# Designing a nanobody against a bacterial DNA repair methyltransferase

One glutamate stands out at this site: it sits on a helix, and both the framework and CDR3 of the starting nanobody gather around it. It belongs to a bacterial methylated-DNA--protein-cysteine methyltransferase. Every structure and binding verdict here comes from computation, not experiment.

Target sequence: MKADITYARMDSPVGPLWVATTEMGICAVGLGIGQPEAFFAWLARHIAPEPPREDAETLALALAQLREYFSRIRRAFDLPLDVRGTAFQKAVWAEVARIPYGTTTTYSKIAQRIGRPGAARAVGAAVGANPLPILIPCHRVIGVGGSLTGYGGGLEVKAALLRLEGTLQRTPPHRGLGDAERHEIDFRA

Starting nanobody (VHH, 121 residues): QVQLVESGGGLVQAGDSLRLSCAASGLTFSDYAMGWFRQAPGREREFVASISGDGSITYGTDSVKGRFAISRDNAKNTMYLQMNSLKPEDTAVYYCAARDSNRRKLKWRYWGQGTQVTVSS

Predicted complex (target, then binder):
Amino acid sequence: MKADITYARMDSPVGPLWVATTEMGICAVGLGIGQPEAFFAWLARHIAPEPPREDAETLALALAQLREYFSRIRRAFDLPLDVRGTAFQKAVWAEVARIPYGTTTTYSKIAQRIGRPGAARAVGAAVGANPLPILIPCHRVIGVGGSLTGYGGGLEVKAALLRLEGTLQRTPPHRGLGDAERHEIDFRA
Amino acid sequence: QVQLVESGGGLVQAGDSLRLSCAASGLTFSDYAMGWFRQAPGREREFVASISGDGSITYGTDSVKGRFAISRDNAKNTMYLQMNSLKPEDTAVYYCAARDSNRRKLKWRYWGQGTQVTVSS
């Protein structure tokens, strides 16, 4: 039962977004570098090989809630999700989903919460593989010391989302930090 | 045999108010999220607002927020759209729609026939 994938596009302050749903719920969000190609490739690989159909009415609620989020009216989403991943990925993403708006946590703290305190590197890989950015708020996971290491949509998008939520008030541009442009995902294990 | 029947449309002047109603039958109303869409001539149908069975509300654009208020009365199987400070750009056919939110469906499965709202300047 995988042939009925629908999607829609919207503009946003962080660039265009693509959102897809199955009959079970929203299964993918595409934003940042490499989109929409990565979004459609992910759907073909993980959901169904048939191209999805554009259907803005089916996605209307999702797009409206995302618009409310970018307008700083909405802090939590009320949308069904169809989360596809390994058991480990889903455990990580469930903890990411619990991070409150306007707060952050670290990869090692997530590893502790899922009962795997030595697995911060594997947690980082799972966070980076999040198919539902914003809806599963992986931008709220940061490195020790506040470093903005690793984000599938690009570090500029991560910083913009954190500023939107009030987490990076008055933070200098990433150009002044240097390490965001030179470092891979920073694992503490 | 789900039926959604809109009422309350009409011709009004800019600045006026209207209240639309959508009476639903043939479904367990509290299991459904209800929504309003509108379609102006020559334009695509657009999302206006929705309200879930538990009362959670989403508005389609900032331009209707603060002017329009969606509500529901589960005892009467009726959803409402209170439209205040109407503008000529609000002129459209307004459609009631329903989706099975209890089963987590996003597709708007049931639709009314629409009610015309015309706002003259």

Numbering is sequential along each chain, rather than by an antibody scheme. The glutamate is target E57, which forms a salt bridge with binder R45. The site continues through helical L61, A64, Q65 and E68, and includes a loop carrying D78, L79 and P80. Each trial mutates the incumbent, the best design so far.

## Trial 1: R to I at position 104

Q: Binder R104, in CDR3, rests against target P80. What happens with isoleucine there?

A: The variant scores far below the incumbent and has no reliable pose. A short, branched hydrocarbon probably cannot replace arginine's reach and charge.

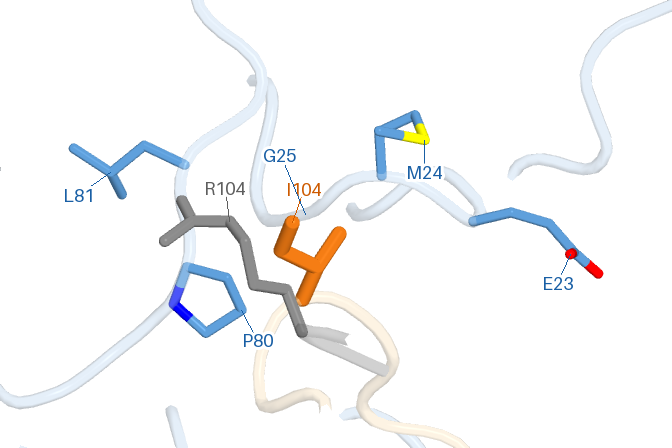
R to I at position 104 near target E23, P80 and L81, with the old side chain gray, the new one orange and target residues blue. These views use one predicted model apiece and draw its polar contacts as dashes; a bond that most other predictions lack is treated as absent in the text.

## Trial 2: S to Q at position 52, T to R at position 58

Q: In CDR2, S52 has no lasting contact, while T58 packs against target L61 and A64 and hydrogen-bonds to Q65 and R74. How do longer side chains fare?

A: Predicted binding is much weaker, and the placement is uncertain. Arginine may crowd the helix or repel target R74, though glutamine could also be responsible.

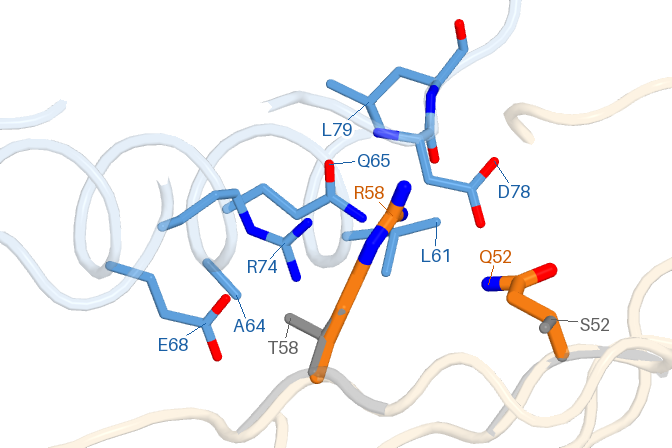
S to Q at position 52 and T to R at position 58, with target L61, Q65, R74 and D78.

## Trial 3: K to Q at position 107

Q: CDR3's K107 only grazes target T58. What does a neutral glutamine do?

A: It is predicted to be very harmful, leaving no dependable pose. So faint a contact does not explain the loss.

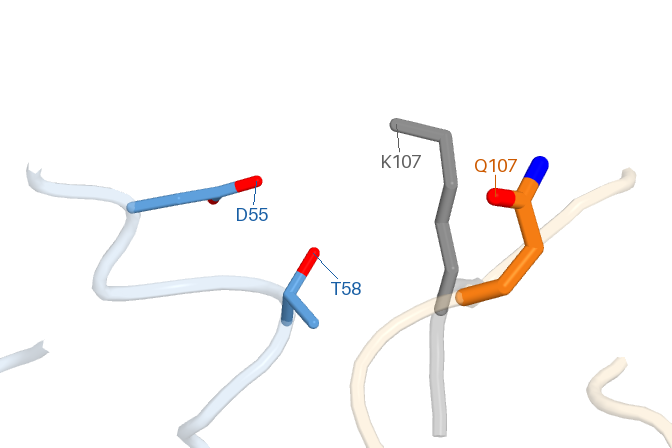
K to Q at position 107, with target D55 and T58.

## Trial 4: L to Y at position 106, W to H at position 108

Q: In CDR3, L106 nestles against target T21, I26 and P80, and W108 hydrogen-bonds to the backbone of target E57. What follows when both change?

A: The design ranks far lower and cannot be placed with confidence. Tyrosine may be too bulky, or histidine too short to preserve the bond.

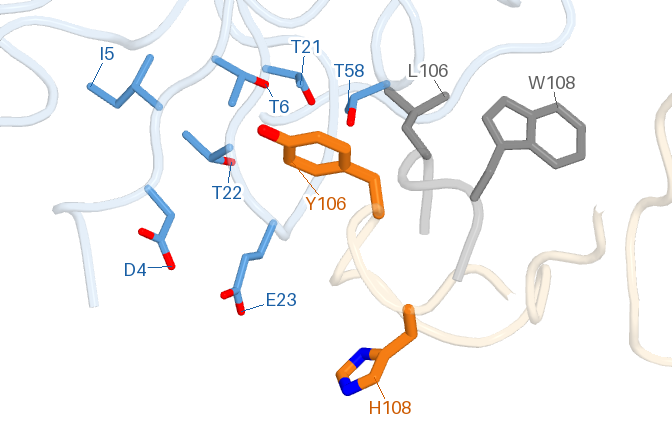
L to Y at position 106 and W to H at position 108, with target T21, E23 and T58.

## Trial 5: Y to F at position 59, R to K at position 99

Q: CDR2's Y59 bonds through its backbone to target E68, and CDR3's R99 brushes target L61. How do two conservative mutations score?

A: Far below the incumbent, with no settled pose. The contacts offer little explanation, since phenylalanine retains the backbone groups and lysine the charge.

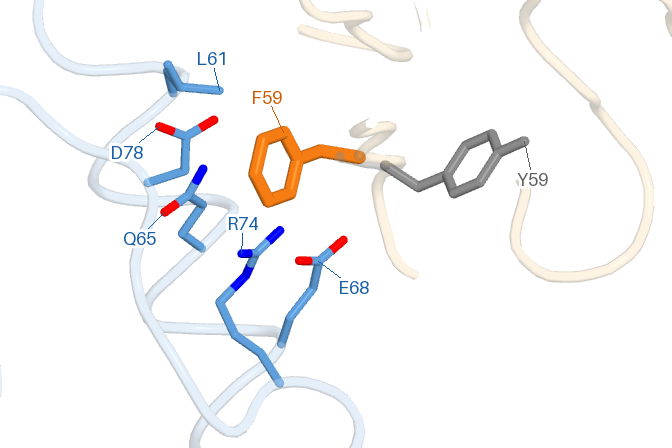
Y to F at position 59, with target L61, Q65 and E68.

## Trial 6: T to D at position 58, Y to P at position 59

Q: Binder T58 and Y59 together hold the target helix from L61 to E68. What do aspartate and proline bring?

A: Much weaker predicted binding and an unresolved pose. Aspartate would put charge against nonpolar L61 and A64, while proline lacks a backbone NH and may distort the strand.

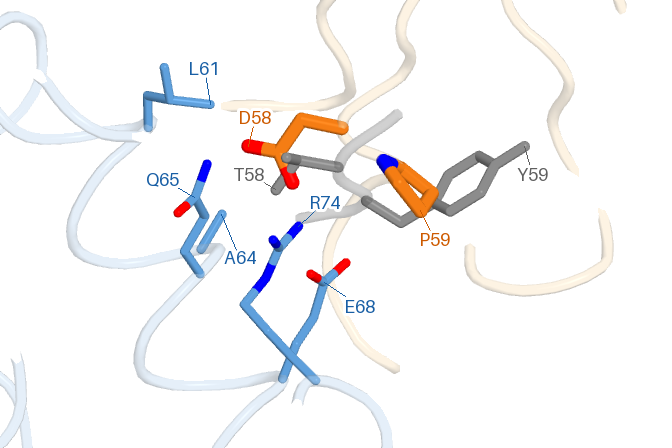
T to D at position 58 and Y to P at position 59, with target L61, A64 and E68.

## Trial 7: I to L at position 57, R to K at position 104

Q: CDR2's I57 skims target E68 and R74, and R104 leans on target P80. How do their close relatives compare?

A: The pair ranks far lower, without a trustworthy pose. Charge alone may be insufficient at 104, but the leucine prevents a clean test.

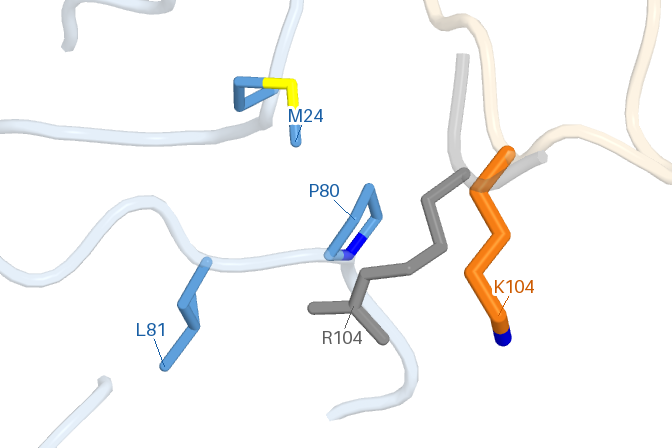
R to K at position 104, with target M24, P80 and L81.

## Trial 8: S to G at position 56, Y to N at position 59

Q: CDR2's S56 just reaches target D78, and Y59 makes its backbone bond to target E68. What if both shrink?

A: The result scores far below the incumbent, and no clear pose emerges. Added flexibility or the missing ring may unsettle CDR2.

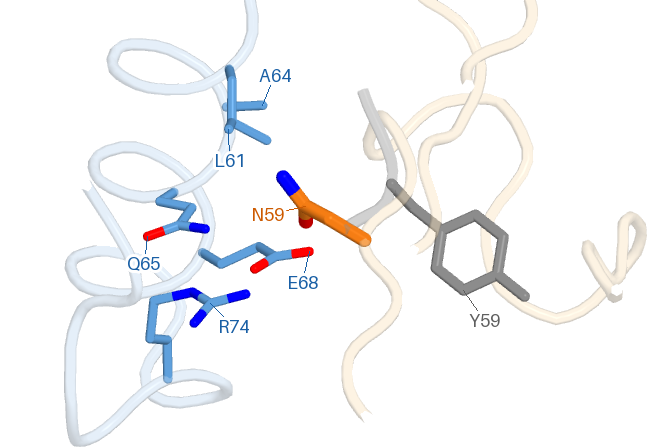
Y to N at position 59, with target A64, Q65 and E68.

## Trial 9: N to I at position 102

Q: N102, in CDR3, makes no consistent contact with the target. What is the effect of isoleucine?

A: The design ranks higher and becomes the incumbent. I102 makes no lasting contact either, but binder R104 gains a salt bridge to target D78 and a hydrogen bond to the L79 backbone. Binder T58 loses its bond to target R74. The benefit seems indirect, perhaps through a CDR3 shape that aims the arginine better.

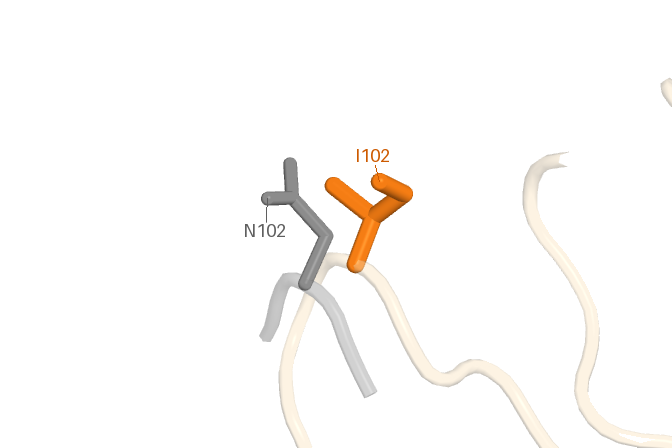
N to I at position 102, with no target residue close enough to draw.

## Trial 10: Y to H at position 59

Q: Binder Y59 now only brushes target A64 and R67. How does a smaller, more polar ring do?

A: It is predicted to be very harmful. H59 packs against target L61 and A64 and hydrogen-bonds to E68, but binder T58 loses its contact with L61. Histidine may gain its contacts by displacing a useful neighbor.

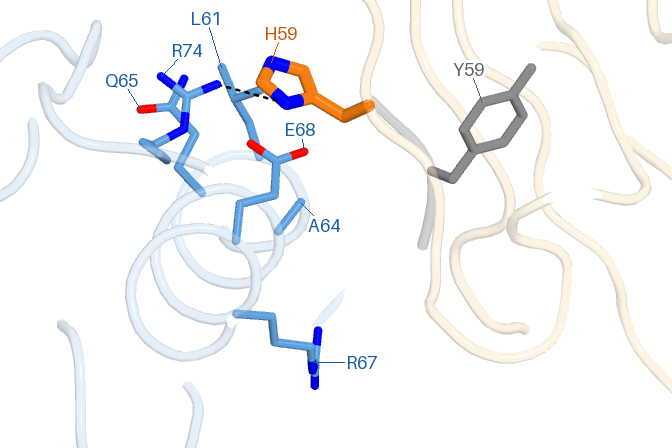
Y to H at position 59, with target L61, A64 and E68.

## Trial 11: S to N at position 52, I to T at position 57

Q: Neither S52 nor I57 of the binder touches the target consistently at this stage. What do asparagine and threonine change?

A: Predicted binding is stronger, and both mutations are kept. N52 hydrogen-bonds to target D78, and T57 grazes target R74. Binder T58, Y59 and D62 regain hydrogen bonds to target R74, E68 and S71 respectively, although R104 loses its salt bridge. Small polar groups plausibly suit this charged edge, but neither mutation can be credited alone.

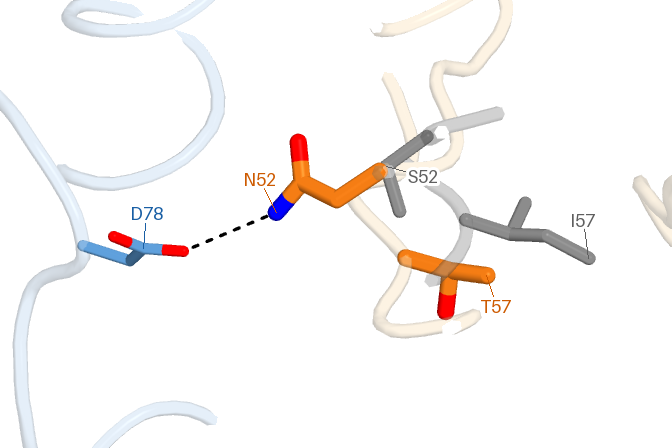
S to N at position 52 and I to T at position 57, with target D78.

## Trial 12: T to E at position 57, R to V at position 99

Q: Binder T57 lightly touches target R74, as binder R99 does target L61. Where do glutamate and valine rank?

A: Far lower, with the pose in doubt. These marginal contacts do not account for it, though both mutations make the binder less positive against a site rich in acidic residues.

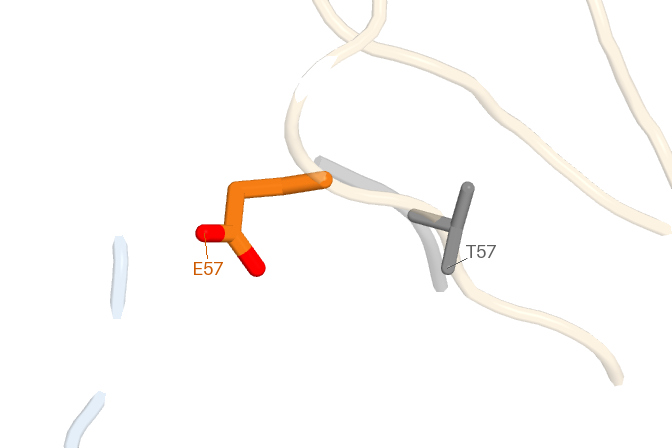
T to E at position 57, with no target residue close enough to draw.

## Trial 13: T to I at position 58, S to D at position 101

Q: Binder T58 packs against target L61, A64 and Q65 and hydrogen-bonds to Q65 and R74, while CDR3's S101 has no stable contact. How does this pair fare?

A: It scores above the incumbent and replaces it. I58 gives up the hydrogen bonds but extends its packing to target E68, and D101 makes no regular contact. Binder R104 recovers its salt bridge to target D78, while N52, Y59 and D62 lose their hydrogen bonds. Isoleucine keeps threonine's branched shape and may suit the nonpolar helix face better, though aspartate could contribute indirectly.

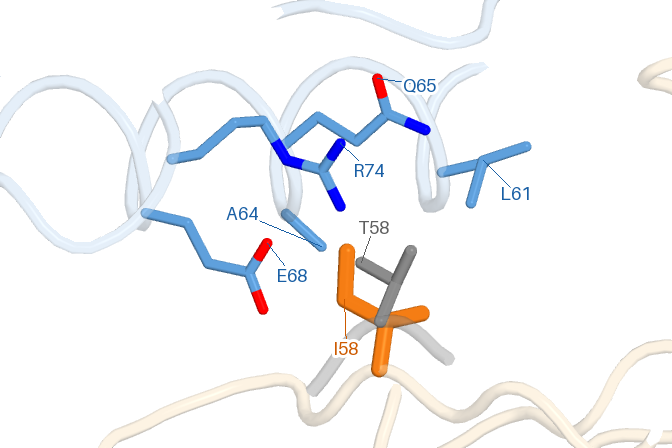
T to I at position 58, with target L61, A64, Q65 and E68.

## Trial 14: R to Y at position 104

Q: Binder R104 now engages target D78, the L79 backbone and P80. What does tyrosine do in its place?

A: Predicted binding is much weaker. Y104 keeps only the P80 packing. Target L61 changes partners, losing binder I58 and L106 and gaining F47, R99 and W108. Arginine's polar bonds probably help hold the whole interface in register.

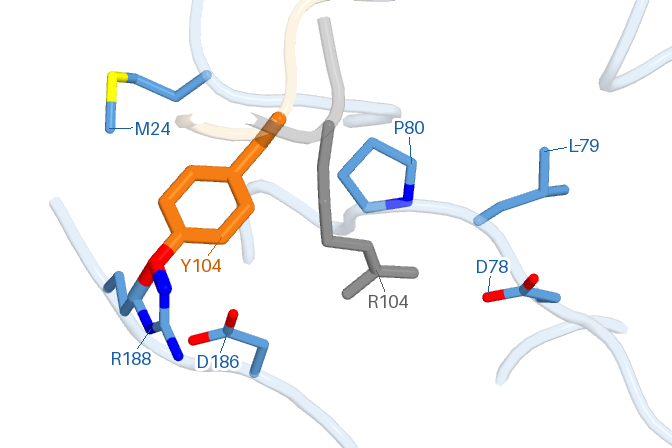
R to Y at position 104, with target D78, L79 and P80.

## Trial 15: R to Y at position 99, R to S at position 104

Q: Binder R99 skims target L61, and R104 grips the D78 to P80 loop. What comes of replacing both arginines?

A: The variant ranks far lower and lacks a credible pose. Serine cannot form the salt bridge, a likely cause, although position 99 may matter too.

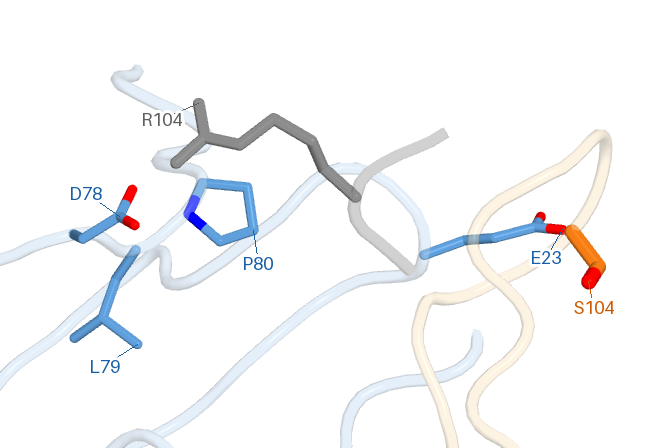
R to S at position 104, with target D78, L79 and P80.

## Trial 16: Y to L at position 59, L to S at position 106

Q: Binder Y59 grazes target A64 and R67, while L106 sits against target I26, L61 and P80. How do leucine and serine perform?

A: Together they are predicted to be very harmful, and the binder has no firm placement. Serine probably leaves a nonpolar patch uncovered, and losing Y59 may add to the cost.

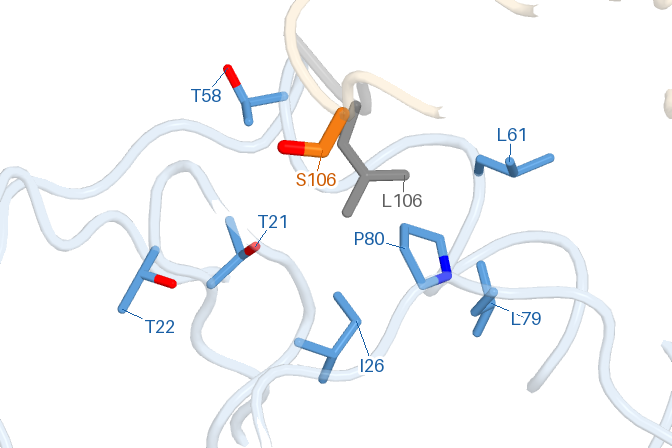
L to S at position 106, with target I26, L61 and P80.

## Trial 17: R to F at position 99, L to F at position 106

Q: Binder R99 lies at the edge of target L61, and L106 covers it along with I26 and P80. What do two phenylalanines do?

A: The design scores far below the incumbent, with no convincing pose. A rigid ring may not fit where leucine does, but the mutation at 99 could equally be the cause.

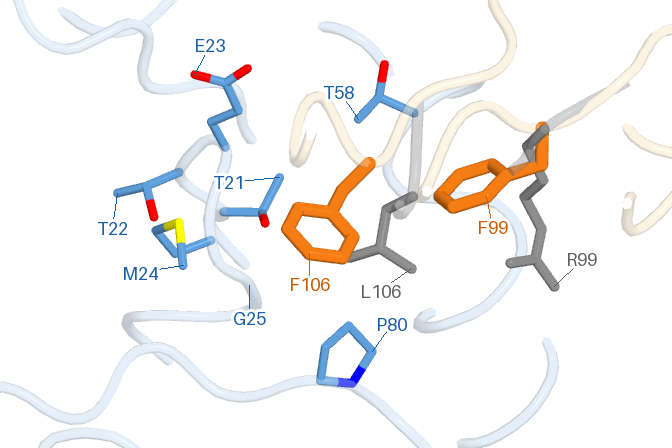
R to F at position 99 and L to F at position 106, with target T21, E23 and P80.

## The final design

The best design comes from trial 13. It carries N52, T57, I58, D101 and I102, ranks far higher than the start, and has a confidently predicted interface.

Final sequence: QVQLVESGGGLVQAGDSLRLSCAASGLTFSDYAMGWFRQAPGREREFVASINGDGSTIYGTDSVKGRFAISRDNAKNTMYLQMNSLKPEDTAVYYCAARDDIRRKLKWRYWGQGTQVTVSS

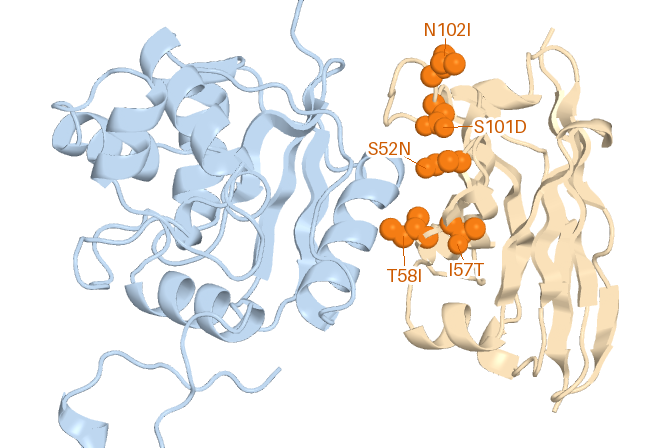
The final complex, with the target pale blue, the binder pale orange and side chains that differ from the start as orange spheres.

## What this target wants from a binder

The predictions favor nonpolar packing around target L61, with salt bridges on either side. Binder position 58 suits a branched hydrophobic residue against the helix, and 106 a leucine against target I26, L61 and P80. Position 104 favors arginine, which reaches target D78, L79 and P80 at once.

Target E57 is held by binder R45, F37 and W111, with W108 bonding to its backbone. Binder F47 covers target A60 and A64, and the G60 backbone bonds to target R67. Of these binder residues, only W108 is ever mutated, and never alone.

The predictions argue against replacing binder R104, Y59 or K107, even though K107 ends up near the like-charged target R53. Charge at 58, a ring or serine at 106, and changes to R99 also look risky, but appear only in paired mutations. Room for improvement seems to lie at the margins, in small polar residues at 52 and 57 and in an isoleucine at 102 that may shape CDR3 without steadily touching the target.